# A nanobody against a putative acetyltransferase from Massilia

A lone tryptophan, set in a helix among aromatic and acidic neighbors, marks this site on a putative acetyltransferase from Massilia. The binder is a 113-residue nanobody. All structures and outcomes here are computed rather than measured, so every statement about binding is a prediction.

Target sequence: MTVPLQPADSRFAIERATREDQVLLFRMLQFYYFEATQWSGEDLLEDGLFESDPAGVASYCEPDGVDAAWLLKVDGHPAGVVLVELIPFEGGQIRELADLFVMPKYRGLGLAEAATRKIVPGHEGPWLVSVFRKDERALRYWQGAFARLPFRSVQPGPHHALFHQFIINGDVPD

Starting nanobody: QVQLQESGGGLVQAGGSLRLSCAASGNINSFYRTGWYRQAPGKEREFVAAIMRFSLTIYADSVKGRFTISRDNAKNTVYLQMNSLKPEDTAVYYCASYLDVYWGQGTQVTVSS

Modelled complex:
Amino acid sequence: MTVPLQPADSRFAIERATREDQVLLFRMLQFYYFEATQWSGEDLLEDGLFESDPAGVASYCEPDGVDAAWLLKVDGHPAGVVLVELIPFEGGQIRELADLFVMPKYRGLGLAEAATRKIVPGHEGPWLVSVFRKDERALRYWQGAFARLPFRSVQPGPHHALFHQFIINGDVPD
Amino acid sequence: QVQLQESGGGLVQAGGSLRLSCAASGNINSFYRTGWYRQAPGKEREFVAAIMRFSLTIYADSVKGRFTISRDNAKNTVYLQMNSLKPEDTAVYYCASYLDVYWGQGTQVTVSS
Repeated sequence: MTVPLQPADSRFAIERATREDQVLLFRMLQFYYFEATQWSGEDLLEDGLFESDPAGVASYCEPDGVDAAWLLKVDGHPAGVVLVELIPFEGGQIRELADLFVMPKYRGLGLAEAATRKIVPGHEGPWLVSVFRKDERALRYWQGAFARLPFRSVQPGPHHALFHQFIINGDVPD
Repeated sequence: QVQLQESGGGLVQAGGSLRLSCAASGNINSFYRTGWYRQAPGKEREFVAAIMRFSLTIYADSVKGRFTISRDNAKNTVYLQMNSLKPEDTAVYYCASYLDVYWGQGTQVTVSS
């Protein structure tokens, strides 16, 4: 009897960060900042970090917070982060997928797409996605995700000098 | 409603320094993705520098190494430290926040040769 291979997503854990995760989140984001130097031009600080103040991530770890972080794991190992923020938008507010980072070792497994599917269920919205214009990898990811994930709509967002912006499920009439 | 107010502009000799401030008021939320733009007479507004929610910074090539953007969250203020100023840096400097939803009125920087 042949047992089928487990789906790749059975290896994934995609969970909201809690206060106990604050140090892990802070350290995971340093790897994202390191990779971002390819287009940001940011220099490493004297203490060997791109950001020295861990208090900056505390709001993402609050259970009642308007901001959230999701920790992505593969086979129990930390593998990525997604940040979600509630921001002002067109006289109201919109939820933004602010950052999505997967460690290079864990790319190509469908982890980012599994995380997106869990965080943005297909008919819920609106969501804003902002992709830095120089970040070609992120743009390719989102273009693929827009084609494959069951969103009701994907529309261009407002023009921004640094970002391509997209609105997911923003087709509710006036 | 959020209002942004720039300050710290002025006249300075080439090679000098200025520090601009962008203070947010009226309300409430920490502001995100705050940036500086500038516009010289007869030119299009151009990007100068931006700071993200965790001090990730982005600079235009023309100012890298000379300008530093920073943030003081307790004061809801973003700063632009401008060193080694050149006459080409002469412009009105604007801050913008919340993905350029909110803009200040601008502060003049004039760099004499």

Numbering runs sequentially along each chain and follows no antibody scheme. Mutated residues belong to the nanobody, and the partners they contact belong to the target. Each trial modifies the reference, the best design so far, and is compared with it.

## Trial 1: Thr57Lys and Ile58Val

In CDR2, Thr57 makes a backbone hydrogen bond to target Glu42, and Ile58 rests on Trp39, Phe132 and Leu162. The mutant is superior by the score and becomes the reference. Lys57 keeps the hydrogen bond and adds a salt bridge to Glu42, while Val58 meets Ser40 and Phe132. Charge pairing is a plausible reason, though the two mutations are not separated.

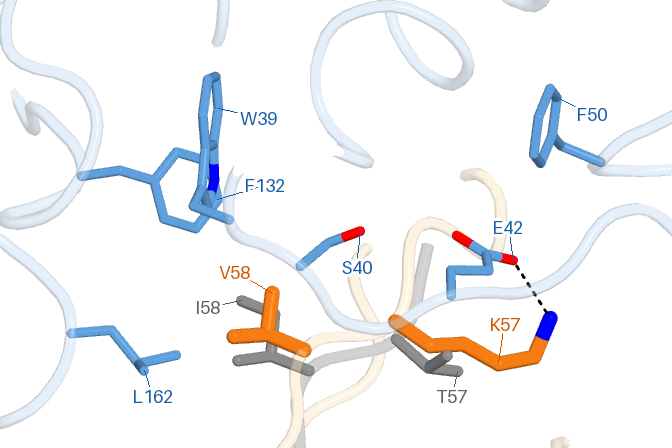
Ile58Val and Thr57Lys near target Trp39, Glu42 and Phe132, with old side chains gray, new ones orange and target residues blue. Here and below, any dashes link polar atoms that lie close in one sampled model; the discussion ignores those that don't recur across predictions.

## Trial 2: Leu56Arg and Asp100Ser

Leu56 in CDR2 lies against target Tyr32, Tyr33 and Phe132, and Asp100 in CDR3 hydrogen-bonds to His160. The calculation strongly disfavors the pair, and the reference stands. The model cannot place this mutant reliably, so its contacts offer no explanation. A charge may be poorly suited to that aromatic patch.

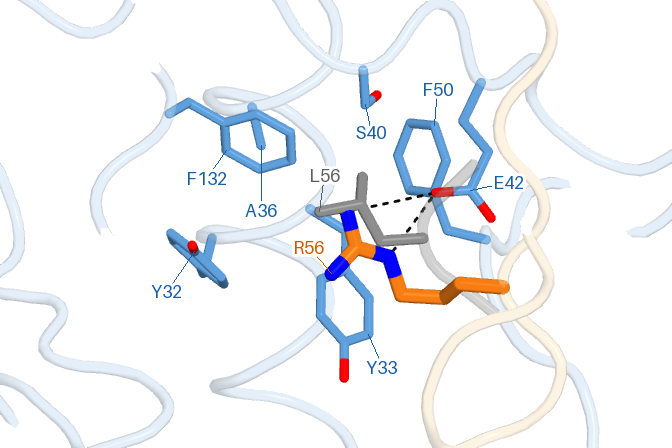
Leu56Arg beside target Tyr32, Tyr33 and Phe132.

## Trial 3: Leu56Lys and Leu99Trp

Leu56 occupies the aromatic patch, while Leu99 in CDR3 touches target Ile87, His160 and Phe163. These mutations are predicted to impair binding and are dropped. Lys56 stays among the rings and hydrogen-bonds to Tyr32. Trp99 hydrogen-bonds to Glu96 and retains Phe163 but leaves Ile87 and His160. The new bonds may not repay the cost of partly burying a charge.

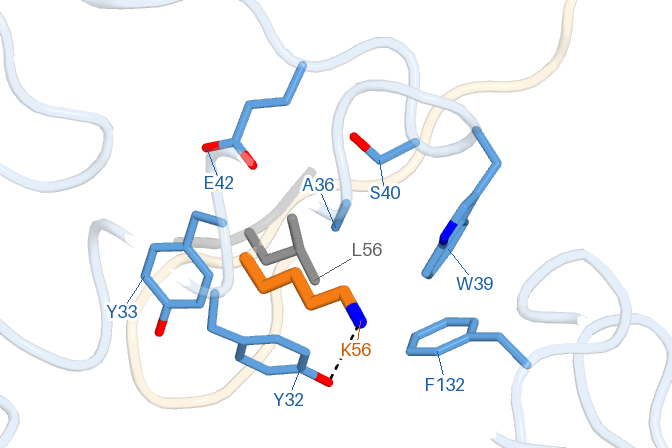
Leu56Lys with target Tyr32, Tyr33, Trp39 and Phe132.

## Trial 4: Arg33Leu and Tyr98Lys

Arg33 in CDR1 forms a salt bridge with target Glu96 and a hydrogen bond to the Ala98 backbone. Tyr98 in CDR3 leans on Pro88. The result is inferior by the score and is set aside. Leu33 touches Phe163, and Lys98 pairs with Glu85 and Glu96. Moving the positive charge from one loop to the other is apparently an uneven trade, though the contacts do not show why.

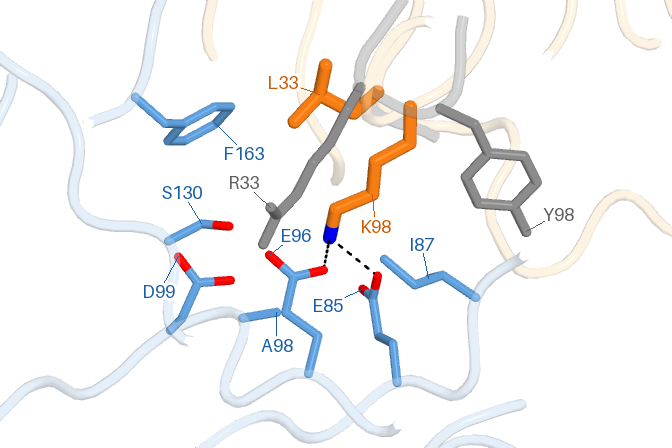
Arg33Leu and Tyr98Lys near target Glu85, Glu96 and Phe163.

## Trial 5: Arg53Ile and Val58Leu

Within CDR2, Arg53 lies along target Glu85, and Val58 meets Ser40 and Phe132. Predicted binding diminishes, so neither mutation is kept. Ile53 contacts Tyr60, Leu83 and Glu85, and Leu58 adds Trp39, but nanobody Lys57 loses its salt bridge to Glu42. The added hydrophobic contact may come at the expense of the loop's fit.

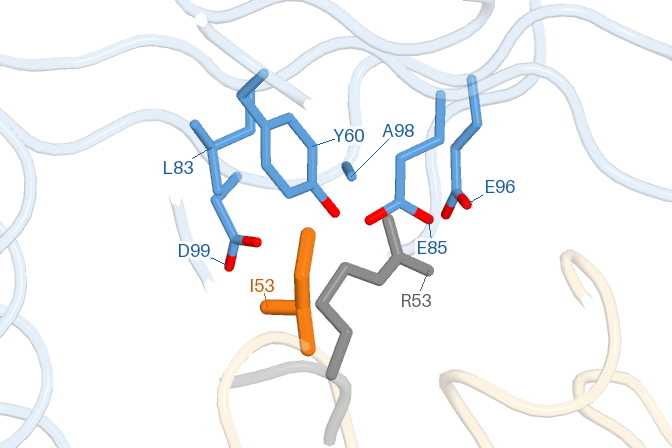
Arg53Ile beside target Tyr60, Leu83 and Glu85.

## Trial 6: Leu56Lys and Lys57Thr

Leu56 sits against the target's aromatic rings, and Lys57 pairs with Glu42. The calculation disfavors this combination, leaving the reference unchanged. Lys56 touches Tyr33 and hydrogen-bonds to Ser40 but no longer meets Tyr32 or Phe132. Thr57 offers Glu42 only hydrogen bonds. The positive charge seems better placed opposite the acid than among the rings.

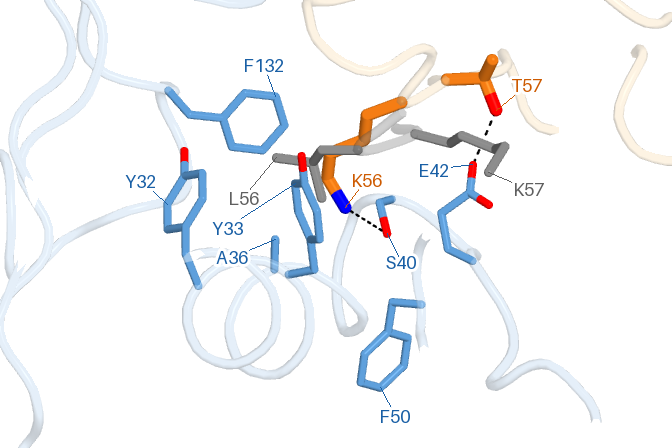
Leu56Lys and Lys57Thr near target Tyr33, Ser40 and Glu42.

## Trial 7: Ser55Gly and Leu99Phe

Ser55 in CDR2 hydrogen-bonds to target Glu51, and Leu99 contacts Ile87, His160 and Phe163. The pair is predicted to boost binding and is carried forward as the reference. Phe99 keeps those partners and reaches Glu96, Leu128 and Gln165. Gly55 makes little contact, but nanobody Lys57 gains a salt bridge to Glu51. Fuller packing by the ring, the new charge pair, or both could be responsible.

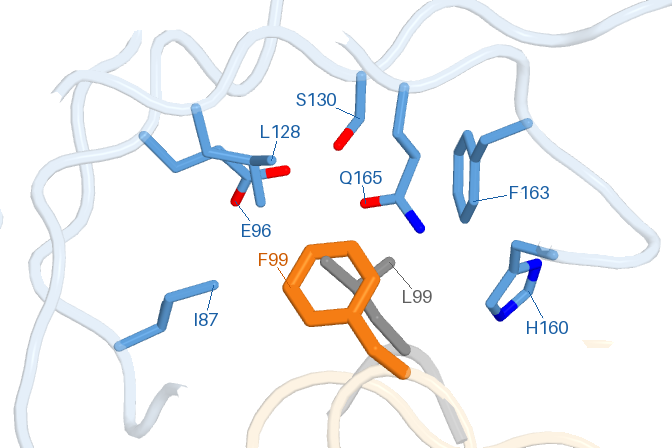
Leu99Phe among target Ile87, Leu128, His160 and Phe163.

## Trial 8: Met52Tyr and Phe54Ile

In CDR2, Met52 rests on target Phe132 and Phe163. Phe54 sits among Leu29, Tyr32, Tyr33, Tyr60, Leu83 and Asp99. This mutant is far inferior by the score and is discarded. Tyr52 only grazes the two phenylalanines, while Ile54 retains most of the old partners. A rigid ring may fit position 52 less well than flexible methionine, although Ile54 could share the blame.

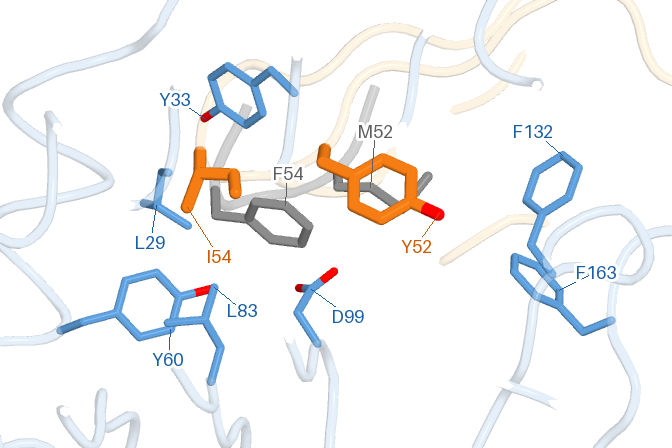
Phe54Ile and Met52Tyr near target Tyr33, Tyr60, Phe132 and Phe163.

## Trial 9: Phe54Ser and Tyr98Leu

Phe54 occupies its largely hydrophobic pocket, with a backbone hydrogen bond to target Tyr33, while Tyr98 now just brushes Pro88. The calculation favors the mutant, which takes over as the reference. Ser54 gives up the ring's packing but makes backbone hydrogen bonds with Tyr33 and Tyr60, and Leu98 makes one with His160. Smaller side chains may let the loops settle into these bonds, though neither mutation can be credited alone.

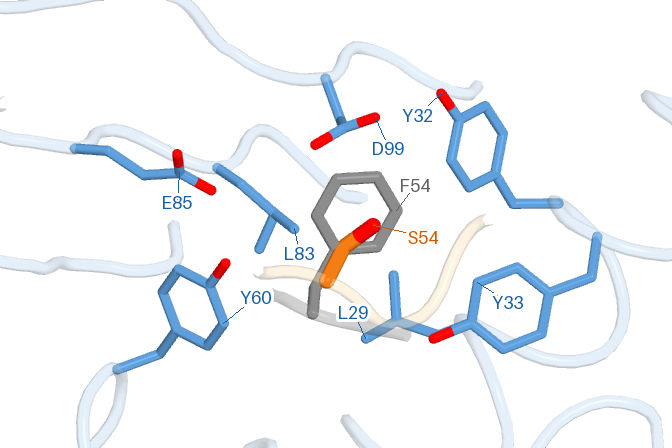
Phe54Ser with target Leu29, Tyr33, Tyr60 and Leu83.

## Trial 10: Lys57Asn and Val58Phe

Lys57 bridges target Glu42 and Glu51 and hydrogen-bonds to the Phe50 backbone. Val58 touches Trp39, Ser40 and Phe132. Predicted binding diminishes sharply, and the reference stays. Asn57 hydrogen-bonds to Glu42 but cannot form salt bridges. Phe58 meets Trp39 and Phe132, while nanobody Met52 and Leu56 both lose Phe132. Lost charge pairing and crowding by the new ring are both plausible causes.

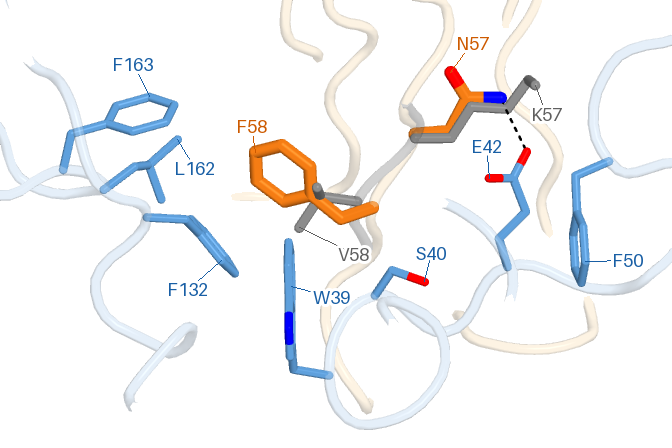
Lys57Asn and Val58Phe beside target Trp39, Glu42 and Phe132.

## Trial 11: Tyr59Phe and Phe99Gly

Tyr59 in CDR2 pairs its backbone with that of target Ser40, lies over Gly41 and Glu42, and hydrogen-bonds to Lys134. Phe99 contacts Ile87 and Phe163. The mutations are disfavored by the calculation and are not retained. Phe59 keeps everything except the Lys134 bond, while Gly99 scarcely reaches His160. Removing the ring at position 99 probably leaves a hydrophobic surface uncovered.

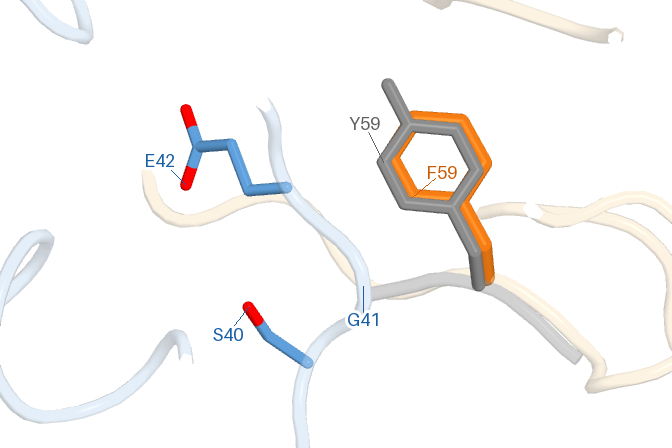
Tyr59Phe over target Ser40, Gly41 and Glu42.

## Trial 12: Arg53Tyr and Lys57Asn

Arg53 now hydrogen-bonds to target Ser59, forms a salt bridge with Asp67 and lies along Glu85. Lys57 engages Glu42 and Glu51. The pair is predicted to impair binding severely and is dropped. Tyr53 keeps Ser59 and Glu85 and adds Tyr60, Asn57 hydrogen-bonds to Glu42, and the nanobody shifts on the target. Both positions lose their salt bridges, which may loosen CDR2's hold on this acidic surface.

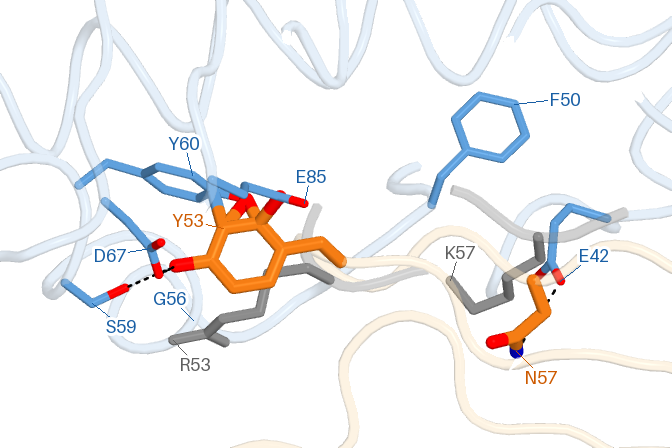
Arg53Tyr and Lys57Asn near target Glu42, Ser59, Tyr60 and Asp67.

## Trial 13: Arg53Val and Leu56Ile

Arg53 contacts target Ser59, Asp67 and Glu85, and Leu56 contacts Tyr32, Tyr33 and Phe132. By the score the mutant is much inferior, so the reference holds. Val53 rests on Tyr60 and Glu85 without the polar bonds, while Ile56 keeps its aromatic partners and adds Trp39. Both new residues branch close to the backbone and may strain the loop, but the contacts alone do not explain so large a drop.

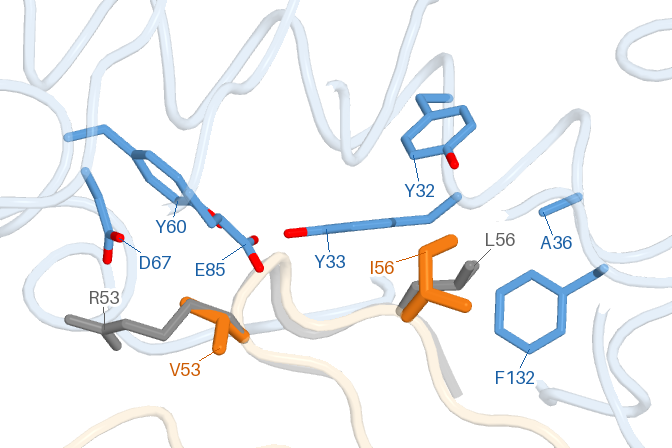
Leu56Ile and Arg53Val near target Tyr32, Tyr33, Tyr60 and Glu85.

## Trial 14: Ser30Glu and Leu56Ile

Ser30 in CDR1 is at the edge of contact with target Pro88, and Leu56 sits in the aromatic patch. These changes are predicted to diminish binding and are left behind. Glu30 lies against Pro88, and Ile56 touches the same rings as leucine. The contacts show no clear cause. Isoleucine's shape, or an extra negative charge near an acidic target, might matter.

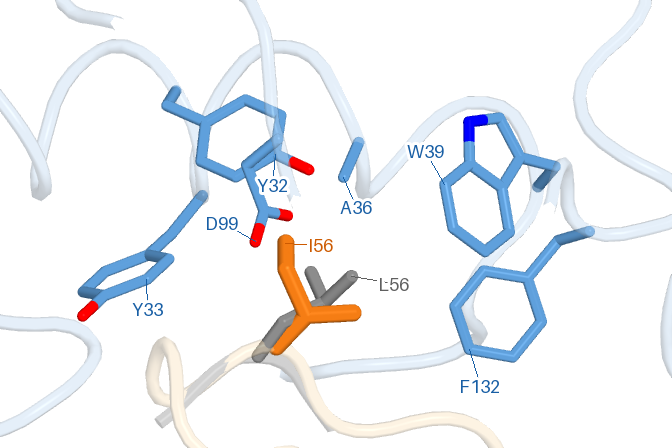
Leu56Ile against target Tyr32, Tyr33 and Phe132.

## Trial 15: Ser30Ala and Met52Phe

Ser30 skims target Pro88, while Met52 rests on Phe132 and Phe163. The calculation disfavors the pair, and the reference remains. Ala30 is as peripheral as serine. Phe52 keeps both aromatic partners, but nanobody Val58 loses Trp39. Together with the tyrosine tried earlier, this suggests that a ring at position 52 disturbs the packing nearby.

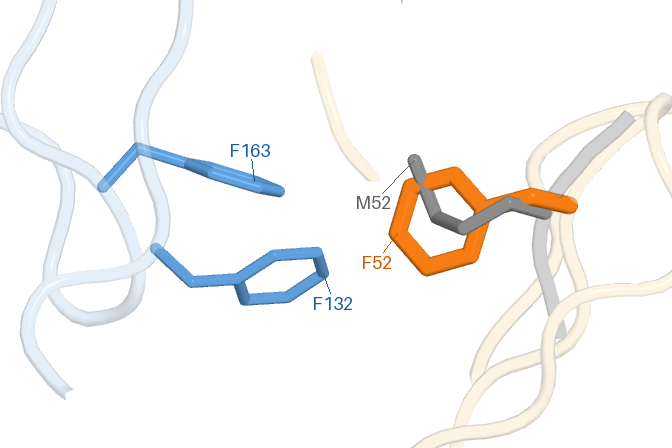
Met52Phe beside target Phe132 and Phe163.

## Trial 16: Arg53Leu and Phe99Leu

Arg53 bonds with target Ser59 and Asp67, and Phe99 spans Ile87 and Phe163. The mutant proves inferior by the score and is not adopted. Leu53 lies on Tyr60 and Glu85 without those bonds, and Leu99 retains only Ile87. Losing Phe163 fits the idea that phenylalanine covers this surface better, though position 53 may also contribute.

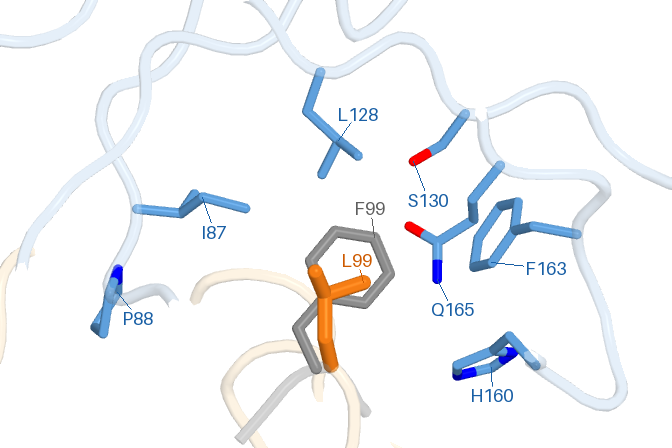
Phe99Leu near target Ile87 and Phe163.

## Trial 17: Arg33Asn and Arg53Ala

Arg33 pairs with target Glu85 and touches Ile87, while Arg53 contacts Ser59, Asp67 and Glu85. Predicted binding is essentially unchanged, and the reference is kept. Asn33 and Ala53 make only faint contact, and nanobody Phe99 gains Ser130. The arginines' salt bridges may barely repay the cost of shedding water. Earlier setbacks involving position 53 therefore cannot simply be blamed on lost charge.

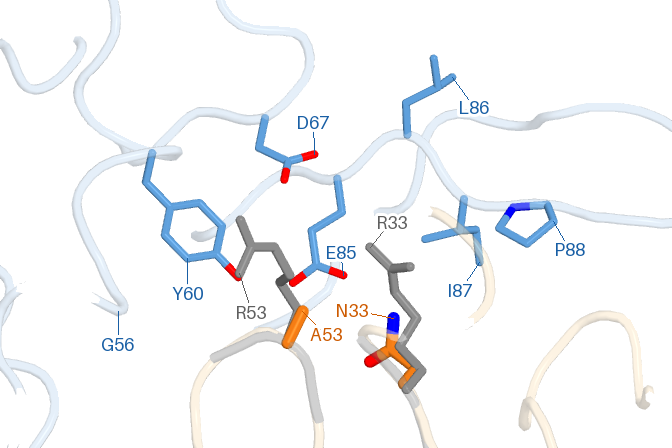
Arg53Ala and Arg33Asn near target Tyr60, Asp67, Glu85 and Ile87.

## The final design

The best design overall comes from trial 9 and carries Phe54Ser, Ser55Gly, Thr57Lys, Ile58Val, Tyr98Leu and Leu99Phe. It is far superior to the starting nanobody by the score, and its interface is modeled with confidence.

Final nanobody: QVQLQESGGGLVQAGGSLRLSCAASGNINSFYRTGWYRQAPGKEREFVAAIMRSGLKVYADSVKGRFTISRDNAKNTVYLQMNSLKPEDTAVYYCASLFDVYWGQGTQVTVSS

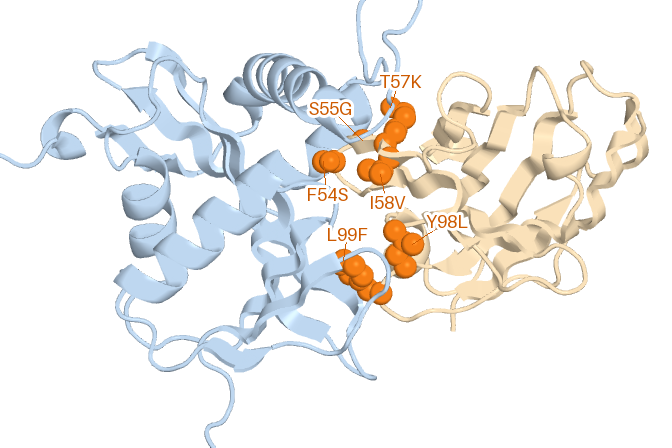
The final complex, with the target pale blue, the nanobody pale orange and side chains that differ from the start as orange spheres.

## What this target wants from a binder

The predictions favor an interface carried by CDR2 and supported by CDR3. Because mutations come in pairs, the preferences at single positions are inferences.

Against the target's aromatic surface of Tyr32, Tyr33, Trp39, Phe132 and Phe163, the calculation favors moderate-sized hydrophobic side chains: methionine at nanobody position 52, leucine at 56 and valine at 58. It favors lysine at 57, facing target Glu42 and Glu51, and phenylalanine at 99, covering target Ile87 and Phe163. Small residues at 54 and 55 and leucine at 98 accompany the gains, and nanobody Tyr59 supplies backbone pairing with target Ser40.

The predictions argue against rings at 52, a positive charge or isoleucine at 56, a neutral residue at 57, side chains larger than valine at 58, and tryptophan, leucine or glycine at 99. The arginines at 33 and 53 can give way together to asparagine and alanine at little predicted cost, but every design with leucine at 33, or with valine, leucine, isoleucine or tyrosine at 53, is disfavored.